# Editing a minibinder against a Helicobacter pylori DUF3519 protein

The target was a DUF3519 domain-containing protein from Helicobacter pylori.

Target sequence: MTIEKASNKELELLQDANFRHPEDVRASLDHDAISHILKRHGVNSVNVRNGEKPITYDDIANYRSFIYGADDIFVDNNHLIAFKQINGYAVVVEQAVNRKSELVLKTMYKSNGDYKDNNAYKKLQDTKPSKGQP

Starting binder and first reference: QKKMSDYDLNYAIILLVKAVQSLPKDEKKAEEYLRQSLDILEKNGQYKDAEEFRRVYERRKRAQ

Predicted structure:
């Protein structure tokens, strides 16, 4: 289901990554994303039992706000990965663009500590030729 | 208590996201999305989740 038009920042990042039809890209949310997030990162998940803070209905309802306020956003192939630092943890939001020009939510989780210590962040820095890219 | 399908729960959550997203542009449309979300939950006997969804929506409405 379409949520809204992609933000100007998201379109800019996709254009810089040479996606063919960025002008019509829309943020999208489907049943598979919600089921995945609640199973992996919800209050009853193994990851929460092992120390992650839970993703709540409030967090999912506001996933676009974490992207708008993100401290860093990176493009990796067809994925956009946003990091929003909160007190003592970061919200990590991953989206993927598809052939229908949908920017689909894939996963969302809370990473304890500073987001720059997160493993996904470190991998993005290791694969980039230039540092400090948002 | 009646069991609610994952499909119905997920659809109610998507409607809550659309309600919150619609707030700054069209409050009447936002209220319509919220009502549809709450109707799914209430029809399935999920009154505590319906209260939580309303609290989430009202918090965002106050914040705009």
């Amino acid at each position: 289901m379409t949520i809204e038009k992609a933000s100007n920042k998201e379109l800019e990042l996709l254009q810089d990554a040479n996606f063919r039809h960025p002008e019509d890209v829309r943020a999208s949310l489907d049943h598979d994303a919600i089921s995945h997030i609640l199973k992996r990162h919800g209050v009853n998940s193994v990851n929460v039992r092992n120390g992650e803070k839970p993703i709540t209905y409030d967090d999912i309802a506001n996933y676009r706000s974490f992207i708008y306020g993100a401290d860093d956003i990176f493009v990796d192939n067809n994925h956009l990965i946003a990091f929003k630092q909160i007190n003592g943890y970061a919200v990590v939001v991953e989206q993927a663009v598809n052939r229908k020009s949908e920017l689909v939510l894939k996963t969302m989780y809370k990473s304890n500590g500073d987001y720059k210590d997160n493993n996904a962040y470190k991998k993005l820095q290791d694969t980039k030729p230039s540092k400090g890219q948002p | 208590q009646k069991k609610m399908s994952d499909y119905d729960l997920n659809y109610a959550i998507i409607l809550l996201v659309k309600a919150v997203q619609s707030l700054p542009k069209d409050e009447k449309k936002a209220e319509e999305y919220l009502r549809q979300s709450l109707d799914i939950l209430e029809k399935n006997g999920q009154y505590k989740d319906a209260e939580e969804f309303r609290r989430v929506y009202e918090r965002r409405k106050r914040a705009q």

All structures and binding changes came from computational predictions, and none was measured.

## Binder helices 1 and 3

Mutant 1 combined I13E, I14W and R60K, and seemed to hurt predicted binding badly. It had no reliable placement on the target. In the reference, binder I13 lay against target I34 and Y57, and binder I14 against target M1, L29, D30, H31 and I34. A charge and a bulky ring may have suited this largely nonpolar patch poorly.

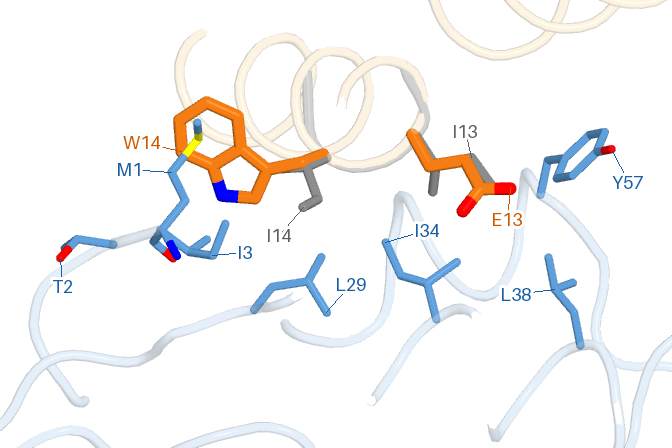
I14W and I13E overlaid on the reference pose, with old side chains gray, new ones orange, and target residues including L29, I34 and Y57 blue. In every panel, a dashed line is a polar contact in that particular model; the description keeps to bonds found in a majority of the models.

Mutant 2, K18L with F53Y, was expected to finish far behind the reference if tested. Binder L18 touched target M1 and I3 but lacked lysine's hydrogen bond to the target T2 backbone. Binder Y53 still met target Y57, while binder E52 lost that ring and binder R60 lost its salt bridge to target D58. The added hydroxyl may have disturbed helix 3.

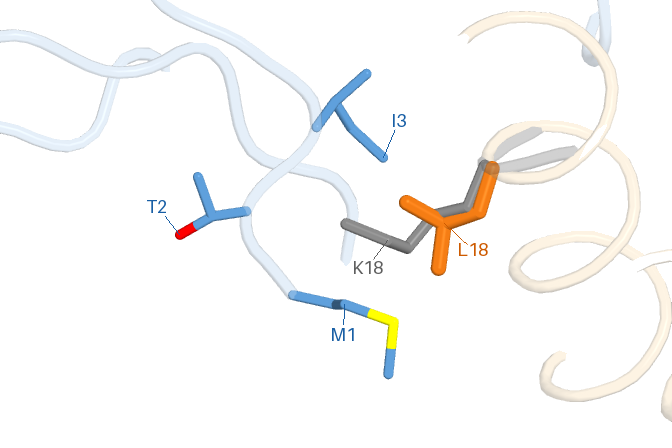
K18L beside target M1, T2 and I3.

For mutant 3, V56N with R60H, predicted target engagement fell sharply, and no dependable complex emerged. Binder V56 had rested on target D58, while binder R60 paired with that aspartate and hydrogen-bonded to target N62. Histidine, shorter and mostly neutral, probably could not replace arginine.

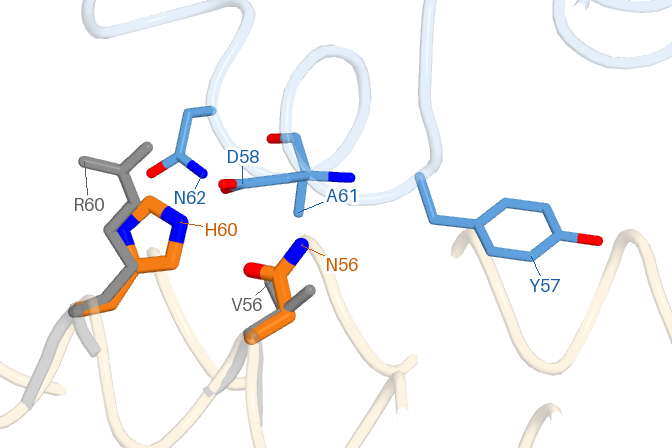
R60H and V56N overlaid on the reference pose near target D58 and N62.

Mutant 4 set L9E, Q21Y and E52A against the reference: modelled binding was much weaker. Binder position 21 moved from target I3 to E4, and binder positions 9 and 52, both formerly near target Y57, made no lasting contact. Uncovering that tyrosine may have contributed.

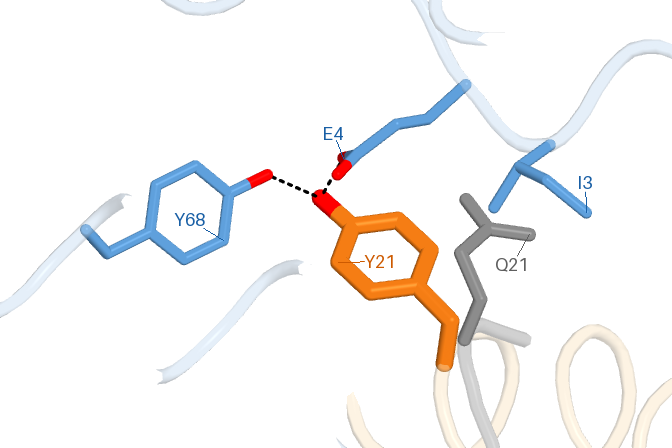
Q21Y beside target I3, E4 and Y68.

## Around target Y57 and D58

In mutant 5, E52D, V56Y and R60E made a far looser predicted binder, with no trustworthy pose. The charge reversal at binder position 60 would face target D58 with another acid, plausibly turning a salt bridge into repulsion. Binder Y56 may also have crowded the site.

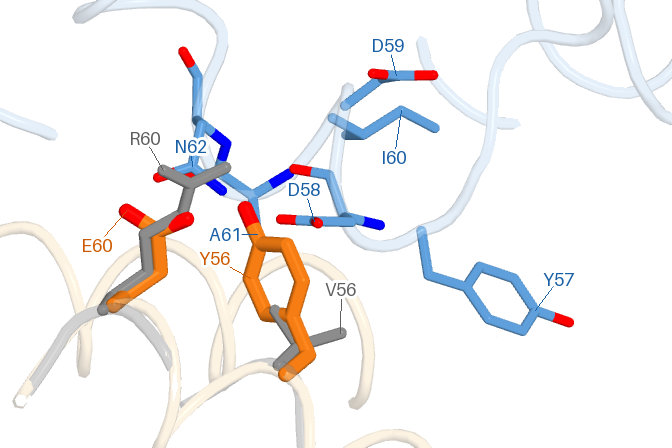
V56Y and R60E overlaid on the reference pose near target Y57, D58 and N62.

The Y7I, F53M and R60A edits of mutant 6 appeared to do great harm to predicted binding, and the placement was uncertain. They removed the binder rings resting on target H31 and Y57, along with the arginine serving target D58 and N62. Any of these losses could have mattered.

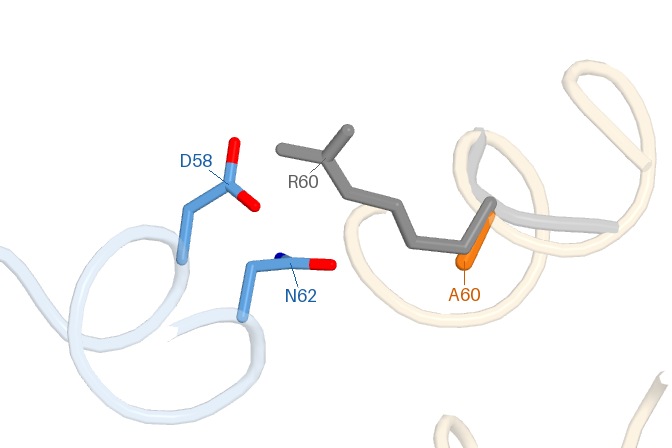
R60A overlaid on the reference pose near target D58 and N62.

Mutant 7, with V20A, E52R and R59Y, was predicted to trail the reference by a wide margin. No convincing pose was found. Binder V20 had only grazed target A61 and N62, so likelier causes were the reversed charge beside target Y57 or the loss of binder R59's salt bridge to target D58.

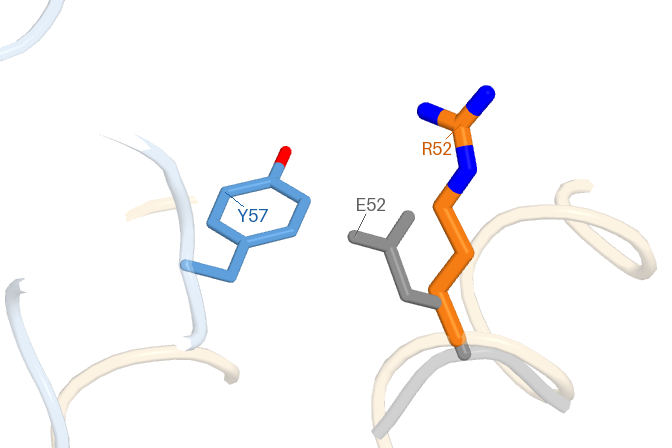
E52R beside target Y57.

## The middle of helix 1 and its helix 3 flank

With I13V, I14L and R59N, mutant 8 had predicted engagement comparable to the reference and was not carried forward. Binder V13 and L14 kept their predecessors' partners, suggesting that similar aliphatic side chains fitted there. Binder N59 gave up the bridge to target D58, which therefore looked dispensable in this combination. Elsewhere, binder L9 gained target Y57 and binder V17 lost target Y63.

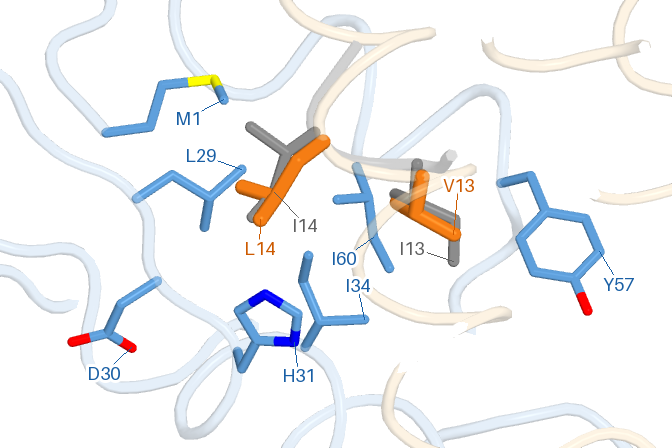
I14L and I13V among target M1, L29, H31, I34 and Y57.

Mutant 9, I14P with E52D, bound much more weakly than the reference in the prediction. Binder D52 still touched target Y57, but binder P14 no longer reached target D30 or H31. Binder Y7's packing on that histidine and binder N10's hydrogen bond to its backbone also vanished. Proline probably distorted helix 1, outweighing the contacts gained elsewhere.

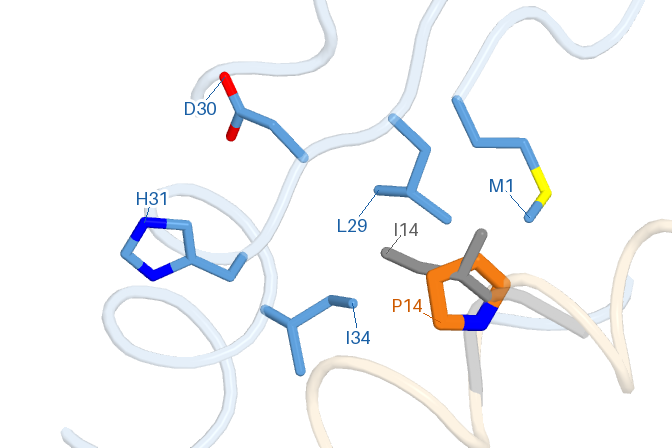
I14P among target M1, L29, D30, H31 and I34.

V17I and R59K made mutant 10 a much looser binder by prediction. Binder I17 kept target I3, L29, I60, A61 and Y63, and binder K59 kept the salt bridge. Binder I14 lost target D30, while binder K25 gained a bridge to target E4. These contacts did not explain so large a drop, although the pocket may have lacked room for isoleucine.

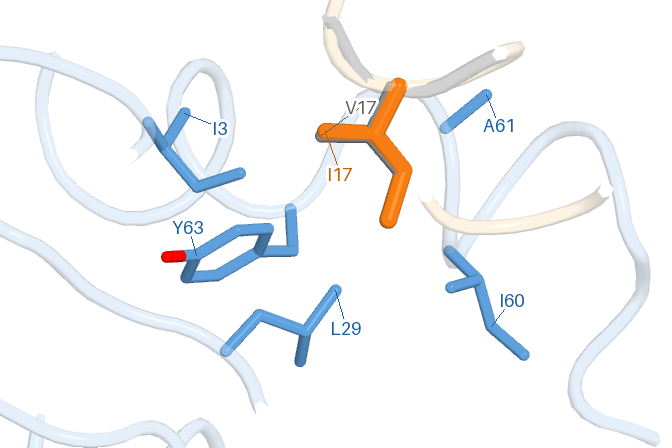
V17I among target I3, L29, I60, A61 and Y63.

Mutant 11 carried N10I, V17L and D49M, which seemed very damaging to modelled binding and left the pose unresolved. Binder N10 had hydrogen-bonded to target H31 and S35, and binder D49 had just brushed target Y57. Crowding at binder position 17 was again possible, but was not isolated.

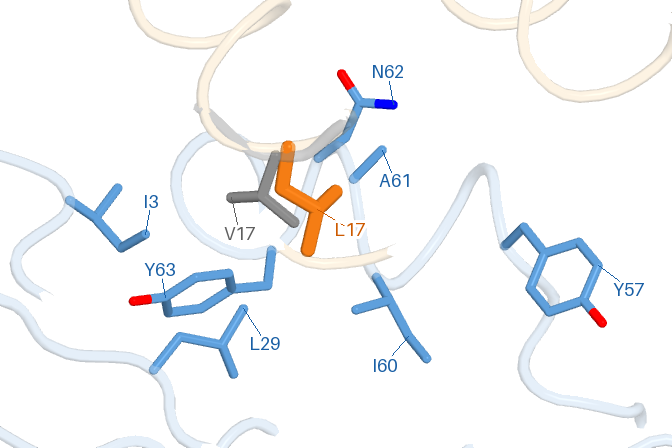
V17L overlaid on the reference pose near target I3, L29, I60 and Y63.

Mutant 12, L9M with R60K, was expected to fall behind the reference if tested. Binder M9, like leucine, only skimmed target Y57. Binder K60 hydrogen-bonded to target N62 and S65 but missed the salt bridge to target D58, suggesting that arginine's reach and shape mattered beyond its charge.

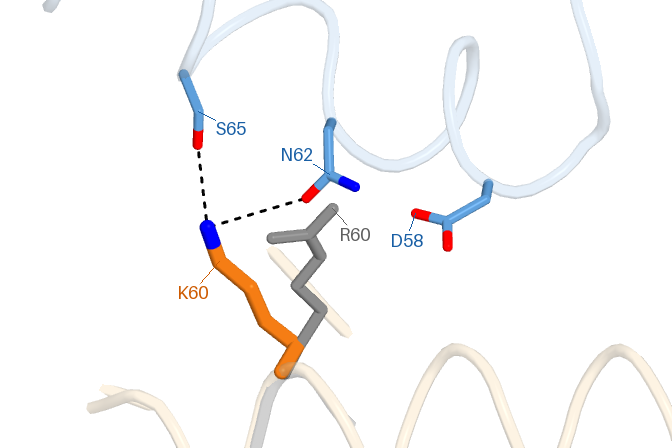
R60K beside target D58, N62 and S65.

The effect of I14N and F53H in mutant 13 was a steep reduction in computed engagement, with no secure placement. Both made hydrophobic contacts more polar, at target L29 and I34 and at target Y57 respectively. Burying polar groups without partners was a plausible cost.

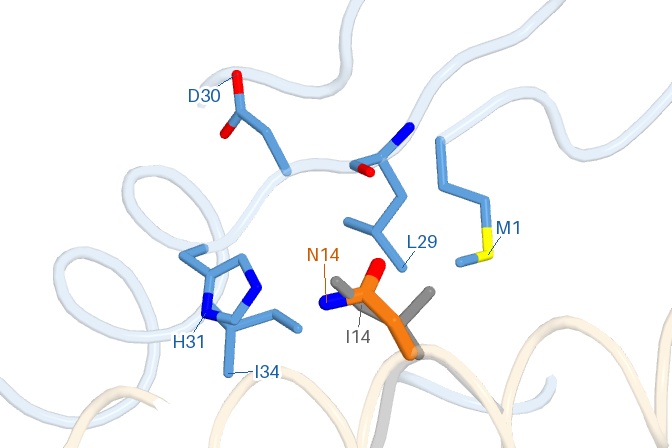
I14N overlaid on the reference pose near target M1, L29, H31 and I34.

Mutant 14 put V17I, K18P and V20M against the reference: predicted binding was far weaker. Its bound arrangement remained unclear. Proline would remove binder K18's hydrogen bond to target T2 and could bend helix 1, just where the other edits added bulk near target A61.

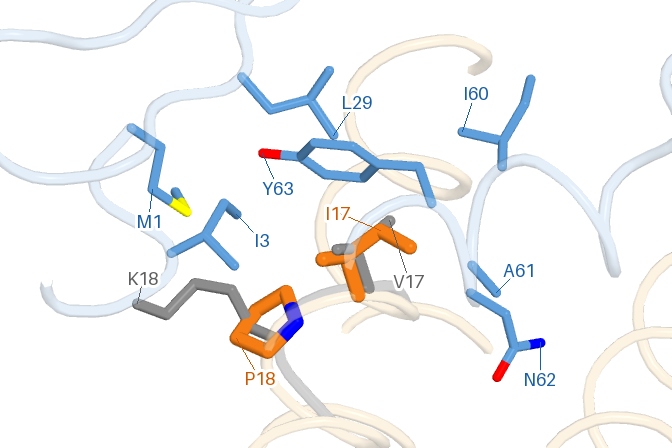
V17I and K18P overlaid on the reference pose near target M1, I3, I60 and A61.

## The rim near target H31, Y57 and I3

Y11E and V56I made mutant 15 a tighter predicted binder, and it became the reference. Binder Y11 had leaned on target M1, whereas glutamate hydrogen-bonded to target H31. Binder I56 kept target D58 and extended to target Y57, which binder L9 now also contacted. The polar bond, fuller cover of the tyrosine, or both may have helped.

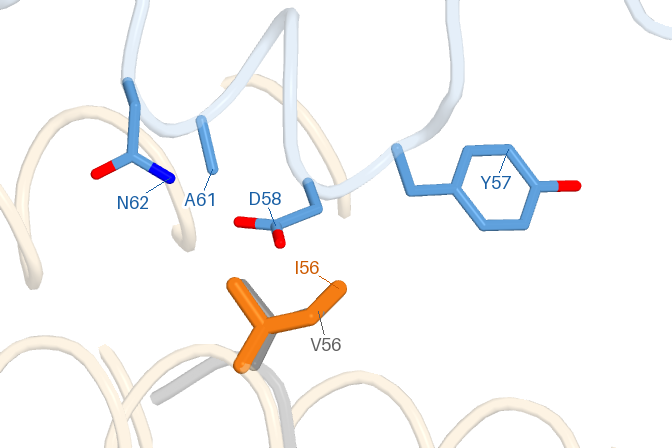
V56I beside target Y57, D58, A61 and N62.

Mutant 16 added N10A, I13V and K18A, which seemed to help predicted binding and were carried forward. Binder A10 and V13 preserved the old packing, although the hydrogen bonds to target S35 and T2 were gone. Binder L9 now reached target L38, and binder D49 packed against and hydrogen-bonded to target Y57. Smaller side chains may have let the helices settle closer.

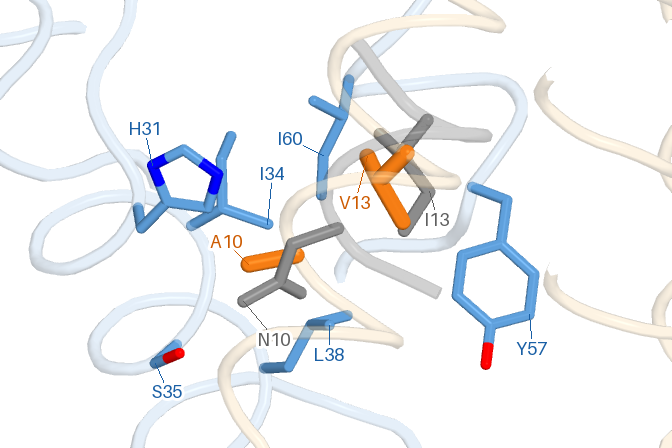
I13V and N10A among target H31, I34, S35, L38 and Y57.

Mutant 17, L15I with Q21L, was expected to come out level with the new reference and was not kept. Binder L21 touched target I3 and R64 as glutamine had, and binder I15 lost only a glancing contact with target M1. Binder Y33 picked up that methionine without evident net benefit.

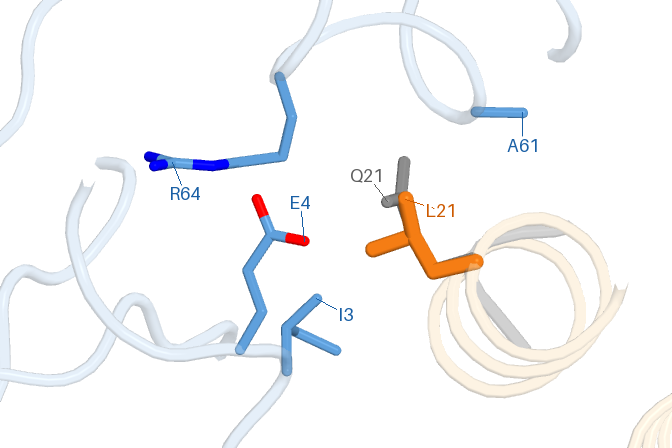
Q21L beside target I3, E4, A61 and R64.

## The whole interface

The best design was mutant 16, carrying N10A, Y11E, I13V, K18A and V56I. It was predicted to bind far better than the start, with a confidently modelled interface.

Final sequence: QKKMSDYDLAEAVILLVAAVQSLPKDEKKAEEYLRQSLDILEKNGQYKDAEEFRRIYERRKRAQ

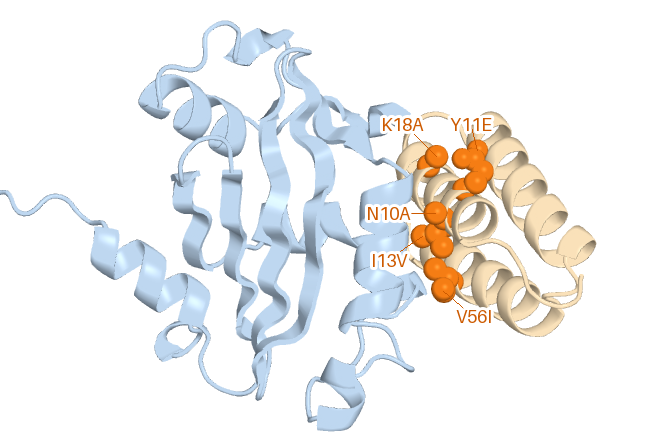
The final complex, with the target pale blue, the binder pale orange and side chains changed from the start as orange spheres.

The predictions favored a compact aliphatic face on binder helix 1. Binder A10, V13, I14 and V17 covered the patch around target L29, I34 and I60. Leucine appeared tolerable at binder position 14, while every mutant that enlarged binder V17 fared much worse. Binder Y7 and E11 offered target H31 a ring and a hydrogen-bond partner, and binder D6 paired with target K39.

They also favored surrounding target Y57 with hydrophobic binder L9, F53 and I56, plus a hydrogen bond from binder D49. Arginine was preferred at binder position 60, opposite target D58, whereas the polar contacts of binder N10, K18 and R59 could be given up in some combinations.

The predictions argued against proline in helix 1, polar or very bulky groups at binder positions 13 and 14, and replacing binder F53 or R60. Because every mutant combined edits, these single-position preferences remained inferences.